# Antibody replacements at a site on human PPT2

A tryptophan on a helix, with strands and loops nearby, marks this site on human lysosomal thioesterase PPT2. The binder is an antibody Fv. All structures, and all judgments of whether a change strengthens, weakens or preserves binding, are computed rather than measured.

Target: SYKPVIVVHGLFDSSYSFRHLLEYINETHPGTVVTVLDLFDGRESLRPLWEQVQGFREAVVPIMAKAPQGVHLICYSQGGLVCRALLSVMDDHNVDSFISLSSPQMGQYGDTDYLKWLFPTSMRSNLYRICYSPWGQEFSICNYWHDPHHDDLYLNASSFLALINGERDHPNATVWRKNFLRVGHLVLIGGPDDGVITPWQSSFFGFYDANETVLEMEEQLVYLRDSFGLKTLLARGAIVRCPMAGISHTAWHSNRTLYETCIEPWLS

Starting Fv: VH: QVQLVQSGAEVKKPGSSVKVSCKASGGTFSNYAISWVRQAPGQGLEYLGYIIPIYGTPNYNEKFKGRVTITADKSTSTAYMELSSLRSEDTAVYYCARGSKYFDWTPYYMDVWGQGTMVTVSS VL: DVVMTQSPLSLPVTLGQPASISCRSSQSLVHSDGNTYLYWFQQRPGQSPRRLIYKVSNRDSGVPDRFSGSGSGTDFTLKISRVEAEDVGVYYCMQGTYWPPTFGQGTKLEIK

In silico complex, binder last:
């Protein structure tokens, strides 16, 4: 039998978005128990990410307890950050495959329709004034906003991303790294035609330097210092990078070729 | 000073397959996109697809999906493009091209090109 | 697929005179990251294509400064300030903003 699959959705999202993914899993892995967590739907996805992590933690504990052989996580967009934080804070998780579907793992520095809706007069070059304030950090979008031109503000003000990346000192950092390293595989999925995640390489732990040149995962300080375990995972052969062009942000969970190529092999 | 050297010209019958190789020298290979583009006689350029060898996962222009297979061998710094079920309209020069490093990447930069491989499909 | 339309398709030019090639896309080429992925290639007779211009206006290393690119949105231009004999060949624009990349039909530049 196949391990249970837990699905965590993204910003302004709900369980209905994953109907095609559920169909694909059922066709290729019949009998798999798939749970799409129905928490923080729609506007509730704007709540602070630590609040979301706590709620999702409570939901996954009984599922993991019923599956001592392990579970898989499929985590979409903002949901991938929630899942990575879960893996860090849970000393008893039993996740084999952590599958990150176009998630802004190193942050976001791009204008989106959602940002324009929330902050209609702001552009990416000045959004740091909102996001790096205590008020701004009450919105999930700002919890992973990463302005490469104001790195000192990011490092000081980020209440979520800078902490889970180990970019700012935290007393739990050693324990979080230990917990994250218990994952069997880290499967990174994304691509250049996503249209929302900026830079799209954030889904692969790449990000801008101060000149907006993208540095790859292996060039990032968090990798080089092994702050939360990326270097260790790569050395074990546990990181799978599966880029795919031609897929827009809302299509990652409804593209059959993407599923067959990047997801299906990891759902043992 | 990276160079891409392709395999020699081929003459093929309709219904058969052709596999063209593209060997990189004088630079790194595995973390750059390798694109394939073709040019029918007297016609323009048409994009087939790419592969990033470190990932091993190709991406194809939908127009050719099902007939084209793009692969890479990191140990020999060689990419391959195979086109099956050949038709007379597949007669073309087939080029490989290397883009920028994949994290600075679009495969569409195509700043280094191979010399081309003429594939002729006739009975 | 994004359609790229070049004009003219044939461009006879007197040596030393300027040349201008137009390229129009069926939709805006501005990517969500703010870049415009519009490229120009030159193909001399019997040779592989050579990239001249990337991202609208940036000349590649080794490309003479008589070549310049400009434009925005859907309308783009390649200019040669003074045509030389070595400039004979076919010029292609290409968009890389949308999958799959697509090329213009080509403009054949000839010396009168």
């Amino acid at each position: 039998s196949y391990k249970p699959v837990i699905v965590v959705h993204g910003l302004f999202d709900s369980s209905y978005s994953f109907r095609h993914l559920l169909e694909y899993i059922n066709e290729t892995h019949p009998g798999t128990v798939v749970t799409v967590l129905d928490l923080f739907d729609g506007r509730e996805s704007l709540r602070p990410l630590w609040e979301q992590v706590q709620g999702f933690r409570e939901a996954v504990v009984p599922i993991m307890a019923k599956a001592p052989q392990g579970v898989h996580l499929i985590c979409y967009s903002q949901g991938g950050l929630v899942c990575r934080a879960l893996l860090s804070v849970m000393d008893d998780h039993n996740v084999d495959s952590f599958i990150s579907l176009s998630s802004p793992q190193m942050g976001q520095y791009g204008d989106t329709d959602y940002l324009k809706w929330l902050f209609p007069t702001s552009m990416r070059s000045n959004l740091y004034r909102i996001c790096y304030s205590p008020w701004g950090q009450e919105f999930s979008i700002c919890n992973y906003w990463h302005d490469p031109h104001h790195d000192d503000l990011y490092l000081n003000a980020s209440s979520f991303l800078a902490l889970i990346n180990g970019e700012r000192d935290h007393p739990n950092a050693t324990v979080w790294r230990k917990n994250f390293l218990r994952v069997g595989h880290l499967v990174l999925i994304g691509g250049p035609d996503d249209g929302v995640i900026t830079p799209w390489q954030s889904s692969f732990f790449g990000f801008y330097d101060a000149n907006e040149t993208v540095l790859e995962m292996e060039e990032q300080l968090v990798y080089l210092r092994d702050s939360f375990g990326l270097k260790t995972l790569l050395a074990r052969g546990a990181i799978v990078r599966c880029p795919m062009a031609g897929i827009s942000h809302t299509a990652w969970h409804s593209n059959r070729t993407l599923y067959e190529t990047c997801i299906e092999p990891w759902l043992s | 000073q990276v160079q891409l050297v392709q395999s020699g010209a081929e003459v093929k019958k309709p219904g058969s397959s052709v596999k063209v190789s593209c060997k990189a020298s004088g630079g790194t290979f595995s973390n750059y996109a390798i694109s394939w583009v073709r040019q029918a006689p007297g016609q323009g350029l048409e994009y087939l697809g790419y592969i990033i060898p470190i990932y091993g996962t190709p991406n194809y222009n939908e127009k050719f999906k099902g007939r084209v297979t793009i692969t890479a061998d990191k140990s020999t710094s060689t990419a391959y493009m195979e086109l099956s079920s050949l038709r007379s309209e597949d007669t073309a020069v087939y080029y490989c091209a290397r883009g920028s490093k994949y994290f600075d990447w679009t495969p569409y930069y195509m700043d280094v090109w191979g010399q081309g491989t003429m594939v002729t499909v006739s009975s | 697929d994004v359609v790229m339309t070049q004009s003219p398709l044939s461009l006879p030019v007197t040596l030393g005179q300027p040349a201008s090639i137009s390229c129009r896309s069926s939709q805006s080429l501005v990517h969500s990251d703010g870049n415009t992925y519009l490229y120009w290639f030159q193909q001399r007779p019997g040779q592989s294509p050579r990239r001249l211009i990337y991202k609208v206006s940036n000349r590649d290393s080794g490309v003479p400064d008589r070549f310049s690119g400009s434009g925005s949105g859907t309308d783009f231009t390649l200019k040669i300030s003074r045509v030389e004999a070595e400039d004979v060949g076919v010029y292609y624009c290409m968009q890389g903003t949308y999958w799959p990349p697509t090329f213009g039909q080509g403009t054949k530049l000839e010396i009168k």

H: and L: mark the binder's heavy and light chains, and unprefixed residues belong to PPT2. Numbering is sequential along each chain.

## H:p.Pro58Thr

Introducing H:p.Pro58Thr greatly raises predicted affinity. The starting Fv has no reliable placement, whereas this candidate docks with H:Thr58, in CDR-H2, grazing Met244 and Thr257. Such light contact suggests that the benefit comes from removing proline's backbone constraint. This becomes the running best.

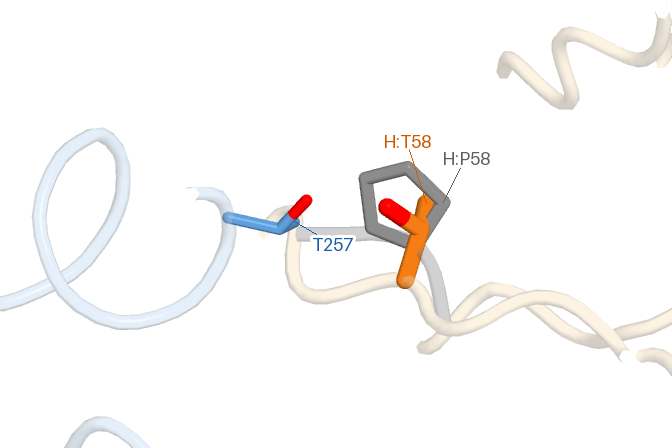
H:p.Pro58Thr near Thr257, with the old binder overlaid on the new pose, the old side chain gray, the new one orange and the target blue. The close-ups each come from a single predicted structure, whose polar contacts are dashed; some don't hold up in repeat predictions, and the text doesn't count them.

## H:p.Ile52Leu + H:p.Ile54Glu + H:p.Thr58Ala + H:p.Tyr102Trp + H:p.Trp105Ser

Against the running best, this five-replacement candidate wins by a wide margin on predicted affinity. In CDR-H3, H:Trp102 takes over the hydrophobic patch of Trp200, Phe204 and Pro243 from H:Trp105, perhaps presenting its broad ring at a better angle. H:Leu52 sits closer against Pro243, although H:Thr57 and H:Thr106 lose packing. No replacement can be credited alone, and all carry forward.

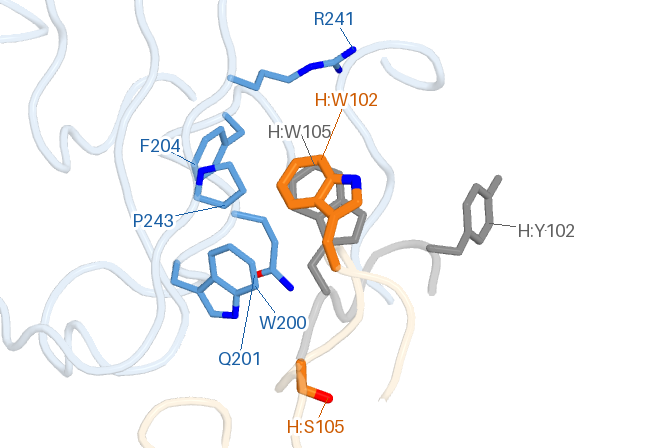
H:p.Trp105Ser + H:p.Tyr102Trp in overlay, with Trp200, Phe204 and Pro243.

## L:p.Asp33Ile + L:p.Trp99Met

With L:p.Asp33Ile + L:p.Trp99Met, the complex is predicted to be far weaker and loses its defined pose. L:Trp99, in CDR-L3, normally lies against Ala245 and Gly246, while L:Asp33, in CDR-L1, only brushes Tyr208. Flexible methionine may substitute poorly for a flat ring, but either replacement could be responsible. Neither is kept.

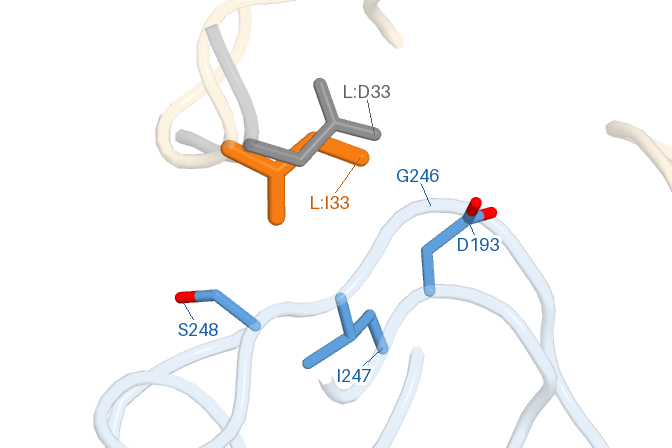
L:p.Asp33Ile in overlay, with Asp193, Gly246 and Ile247.

## H:p.Leu52Ile + H:p.Asn59Ser

Introduce H:p.Leu52Ile + H:p.Asn59Ser and modelled binding improves. H:Ile52 still rests on Pro243, while H:Ser59 keeps the hydrogen bond to the Ala245 backbone and adds packing there. H:Tyr55 gains a hydrogen bond to Arg241 as H:Tyr50 and L:His31 lose theirs elsewhere, suggesting that CDR-H2 settles differently. Both replacements carry forward.

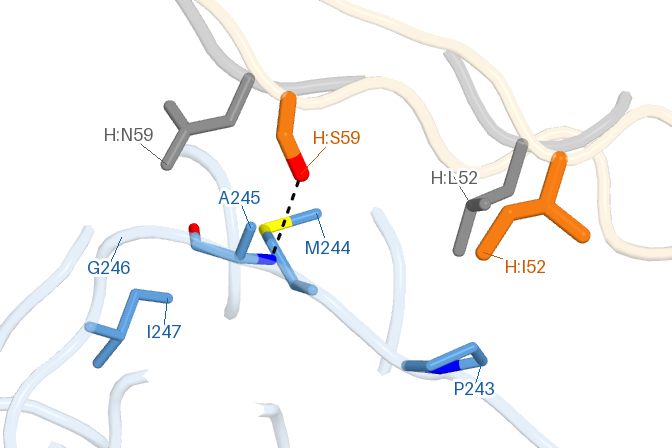
H:p.Asn59Ser + H:p.Leu52Ile beside Pro243 through Ile247.

## H:p.Thr57Val + H:p.Ser59Asn

The predicted binding change for H:p.Thr57Val + H:p.Ser59Asn is a large decrease, with no reliable pose. H:Thr57 normally contacts Cys242 and hydrogen-bonds to the Pro243 backbone. Valine has a similar shape but no hydroxyl, a plausible cause since earlier candidates dock with H:Asn59. The pair is dropped.

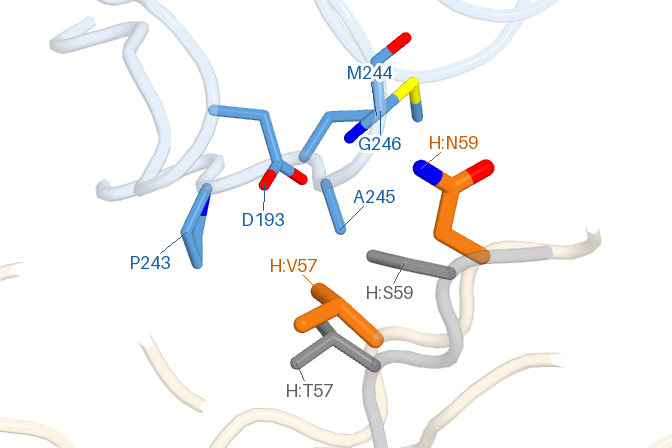
H:p.Thr57Val + H:p.Ser59Asn in overlay, with Asp193 and Pro243 through Gly246.

## H:p.Ser59His

Introducing H:p.Ser59His lowers predicted affinity. Histidine keeps the Ala245 backbone bond and reaches Met244 and Gly246, but H:Tyr55 loses its Arg241 bond and L:Trp99 its packing against Ala245. The larger ring may displace its neighbors, and serine stays.

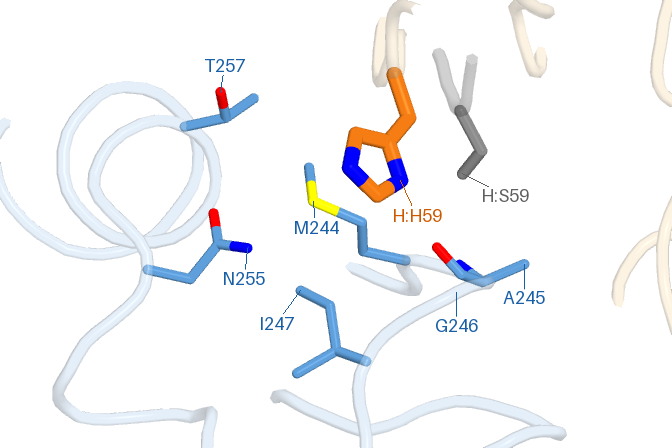
H:p.Ser59His with Met244, Ala245 and Gly246.

## H:p.Asn31Ser + H:p.Ser59Asn

Against the running best, H:p.Asn31Ser + H:p.Ser59Asn loses on computed affinity. The CDR-H1 position makes no lasting contact in either form. H:Asn59 bonds to the Ala245 backbone but lacks serine's packing, which may explain the decline. Neither replacement is kept.

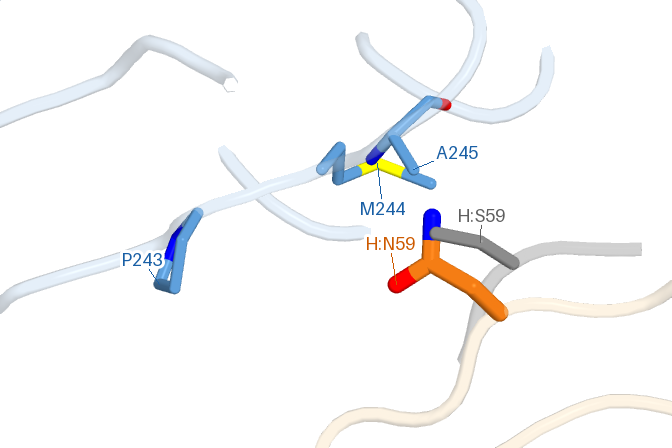
H:p.Ser59Asn with Pro243, Met244 and Ala245.

## H:p.Ser59Asn + H:p.Phe103Leu

With H:p.Ser59Asn + H:p.Phe103Leu, the complex is expected to hold far less tightly. In CDR-H3, H:Phe103 spans Gln201, Val214, Leu215 and Glu216. Leucine keeps the main-chain bond to Gln201 but shifts to Trp200 and Phe204. Losing the ring's reach probably adds to the cost of lost Ala245 packing at H:Asn59. The running best stands.

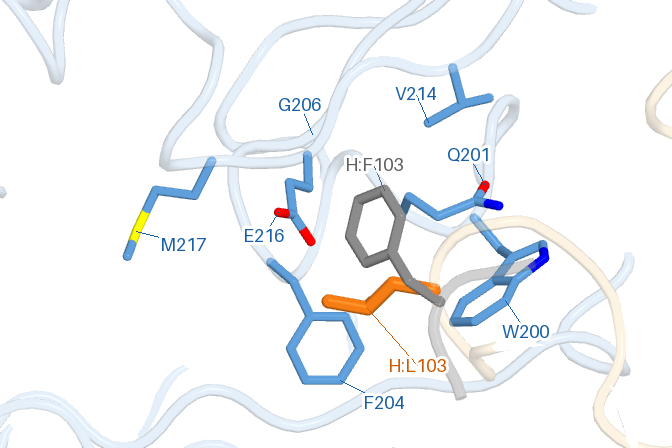
H:p.Phe103Leu with Trp200, Gln201, Phe204, Val214 and Glu216.

## H:p.Thr57Tyr + H:p.Asp104Ser + L:p.Asp33Trp

Introduce H:p.Thr57Tyr + H:p.Asp104Ser + L:p.Asp33Trp and predicted binding falls steeply, leaving no dependable placement. Both aspartates only skim the target, whereas H:Thr57 fits closely against Cys242 and Pro243. Tyrosine may be too large there, though the bulky L:Trp33 could also interfere. All are discarded.

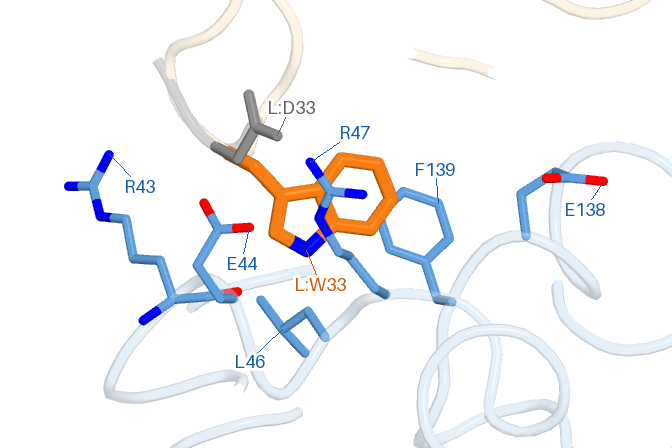
L:p.Asp33Trp in overlay, with Arg43, Glu44, Arg47 and Phe139.

## H:p.Ala33Tyr + H:p.Ser59Asn + L:p.His31Arg + L:p.Tyr98His

For these four replacements, the computed change in binding is an increase. L:Arg31, in CDR-L1, forms a salt bridge with Asp193 and bonds to the backbone of Pro192, which histidine only grazes. H:Tyr33, in CDR-H1, reaches Ala245, while L:His98 makes no stable contact. These gains may outweigh the packing that H:Asn59 gives up. The whole set carries forward.

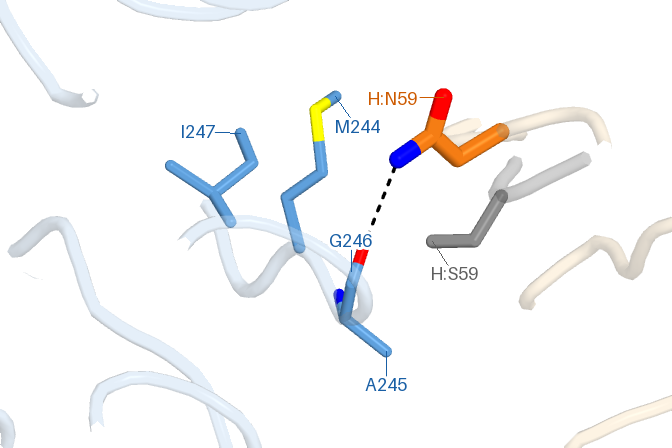
H:p.Ser59Asn beside Met244 through Ile247.

## H:p.Tyr109Gly + L:p.His98Tyr

Introducing H:p.Tyr109Gly + L:p.His98Tyr leaves predicted affinity about the same. Neither H:Tyr109 nor H:Gly109 steadily contacts the target, and L:Tyr98 only brushes Asp193, so both CDR3 positions appear peripheral. The running best is unchanged.

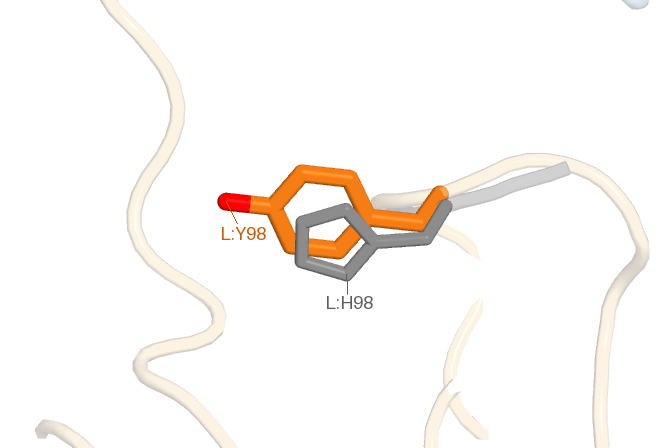
L:p.His98Tyr, with no target residue near enough to draw.

## L:p.Asp33Ser + L:p.His98Tyr

Against the running best, L:p.Asp33Ser + L:p.His98Tyr loses slightly on predicted affinity. L:Ser33 retains the hydrogen bond to Arg124, which uses the binder's main chain, and L:Tyr98 again skims Asp193. The contacts do not explain the dip, and the pair is dropped.

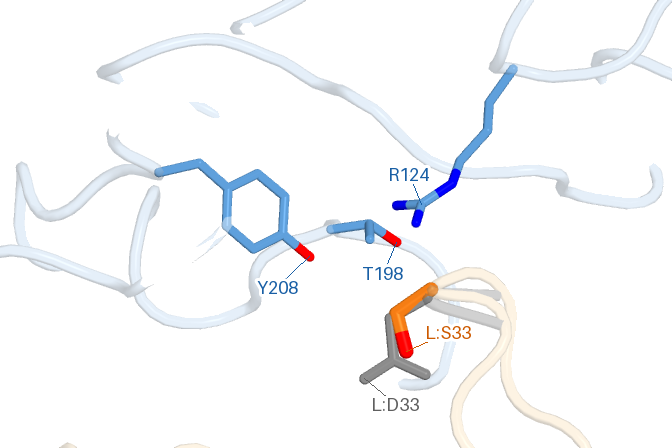
L:p.Asp33Ser with Arg124, Thr198 and Tyr208.

## H:p.Tyr50Ile + L:p.Ser32Tyr

With H:p.Tyr50Ile + L:p.Ser32Tyr, the modelled complex is slightly tighter. In CDR-H2, H:Ile50 gives up tyrosine's hydrogen bond and most of its contact with Ala245. In CDR-L1, L:Tyr32 trades bonds to Asp111 and Thr198 for packing against Gly195 and Val196 and a bond to the Ile197 backbone. These exchanges leave the source of the gain unclear. Both carry forward.

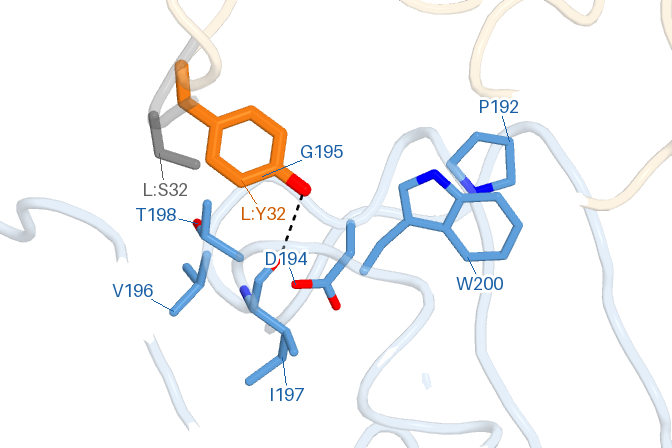
L:p.Ser32Tyr with Gly195, Val196, Ile197 and Thr198.

## L:p.Tyr32Ser

Introduce L:p.Tyr32Ser and predicted binding improves slightly. Serine recovers its bonds to Asp111 and Thr198 and nestles against Gly110, suggesting that a small polar residue suits these loops. The reversion is kept. It also points to H:Ile50, now snug against Ala245, as the source of the preceding gain.

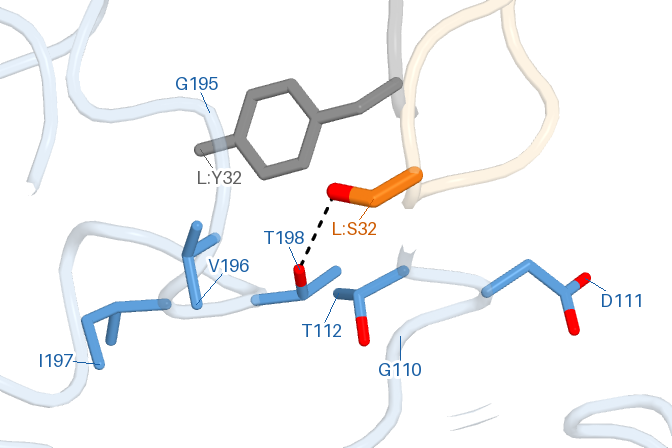
L:p.Tyr32Ser with Gly110, Asp111 and Thr198.

## The overall best

This last candidate is the overall best, with a confidently modelled interface and far better predicted binding than the start. It carries H:p.Ala33Tyr + H:p.Tyr50Ile + H:p.Ile54Glu + H:p.Pro58Ala + H:p.Tyr102Trp + H:p.Trp105Ser + L:p.His31Arg + L:p.Tyr98His.

Final Fv: VH: QVQLVQSGAEVKKPGSSVKVSCKASGGTFSNYYISWVRQAPGQGLEYLGIIIPEYGTANYNEKFKGRVTITADKSTSTAYMELSSLRSEDTAVYYCARGSKWFDSTPYYMDVWGQGTMVTVSS VL: DVVMTQSPLSLPVTLGQPASISCRSSQSLVRSDGNTYLYWFQQRPGQSPRRLIYKVSNRDSGVPDRFSGSGSGTDFTLKISRVEAEDVGVYYCMQGTHWPPTFGQGTKLEIK

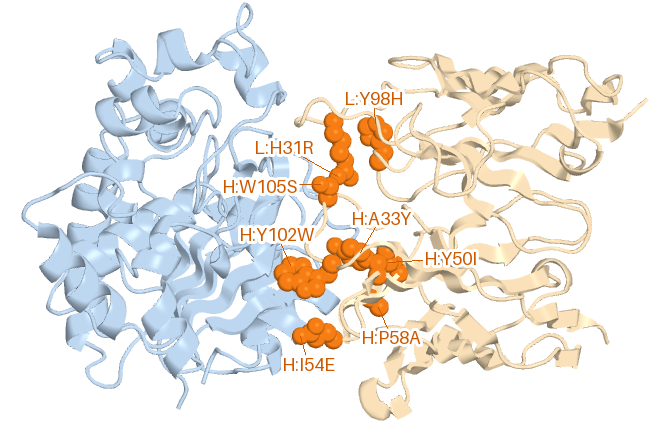
The whole complex, with PPT2 pale blue, the binder pale orange and side chains that differ from the start as orange spheres.

## What PPT2 wants from a binder

The predictions favor aromatic rings in CDR-H3: H:Trp102 over Trp200, Phe204 and Pro243, and H:Phe103 reaching Val214 through Glu216. Along Pro243 to Gly246, they favor aliphatic packing from H:Ile50 and H:Ile52, the ring of L:Trp99, and compact polar residues that bond to the target backbone, namely H:Thr57 and either H:Asn59 or H:Ser59, depending on context. In CDR-L1, they favor positive L:Arg31 opposite Asp193 and small L:Ser32 beside Thr198.

Single replacements argue against H:Pro58, H:His59 and, mildly, L:Tyr32. The largest predicted losses accompany replacing H:Thr57, H:Phe103 or L:Trp99, or making L:Asp33 large and hydrophobic. These changes are best avoided, although each is seen only alongside other replacements.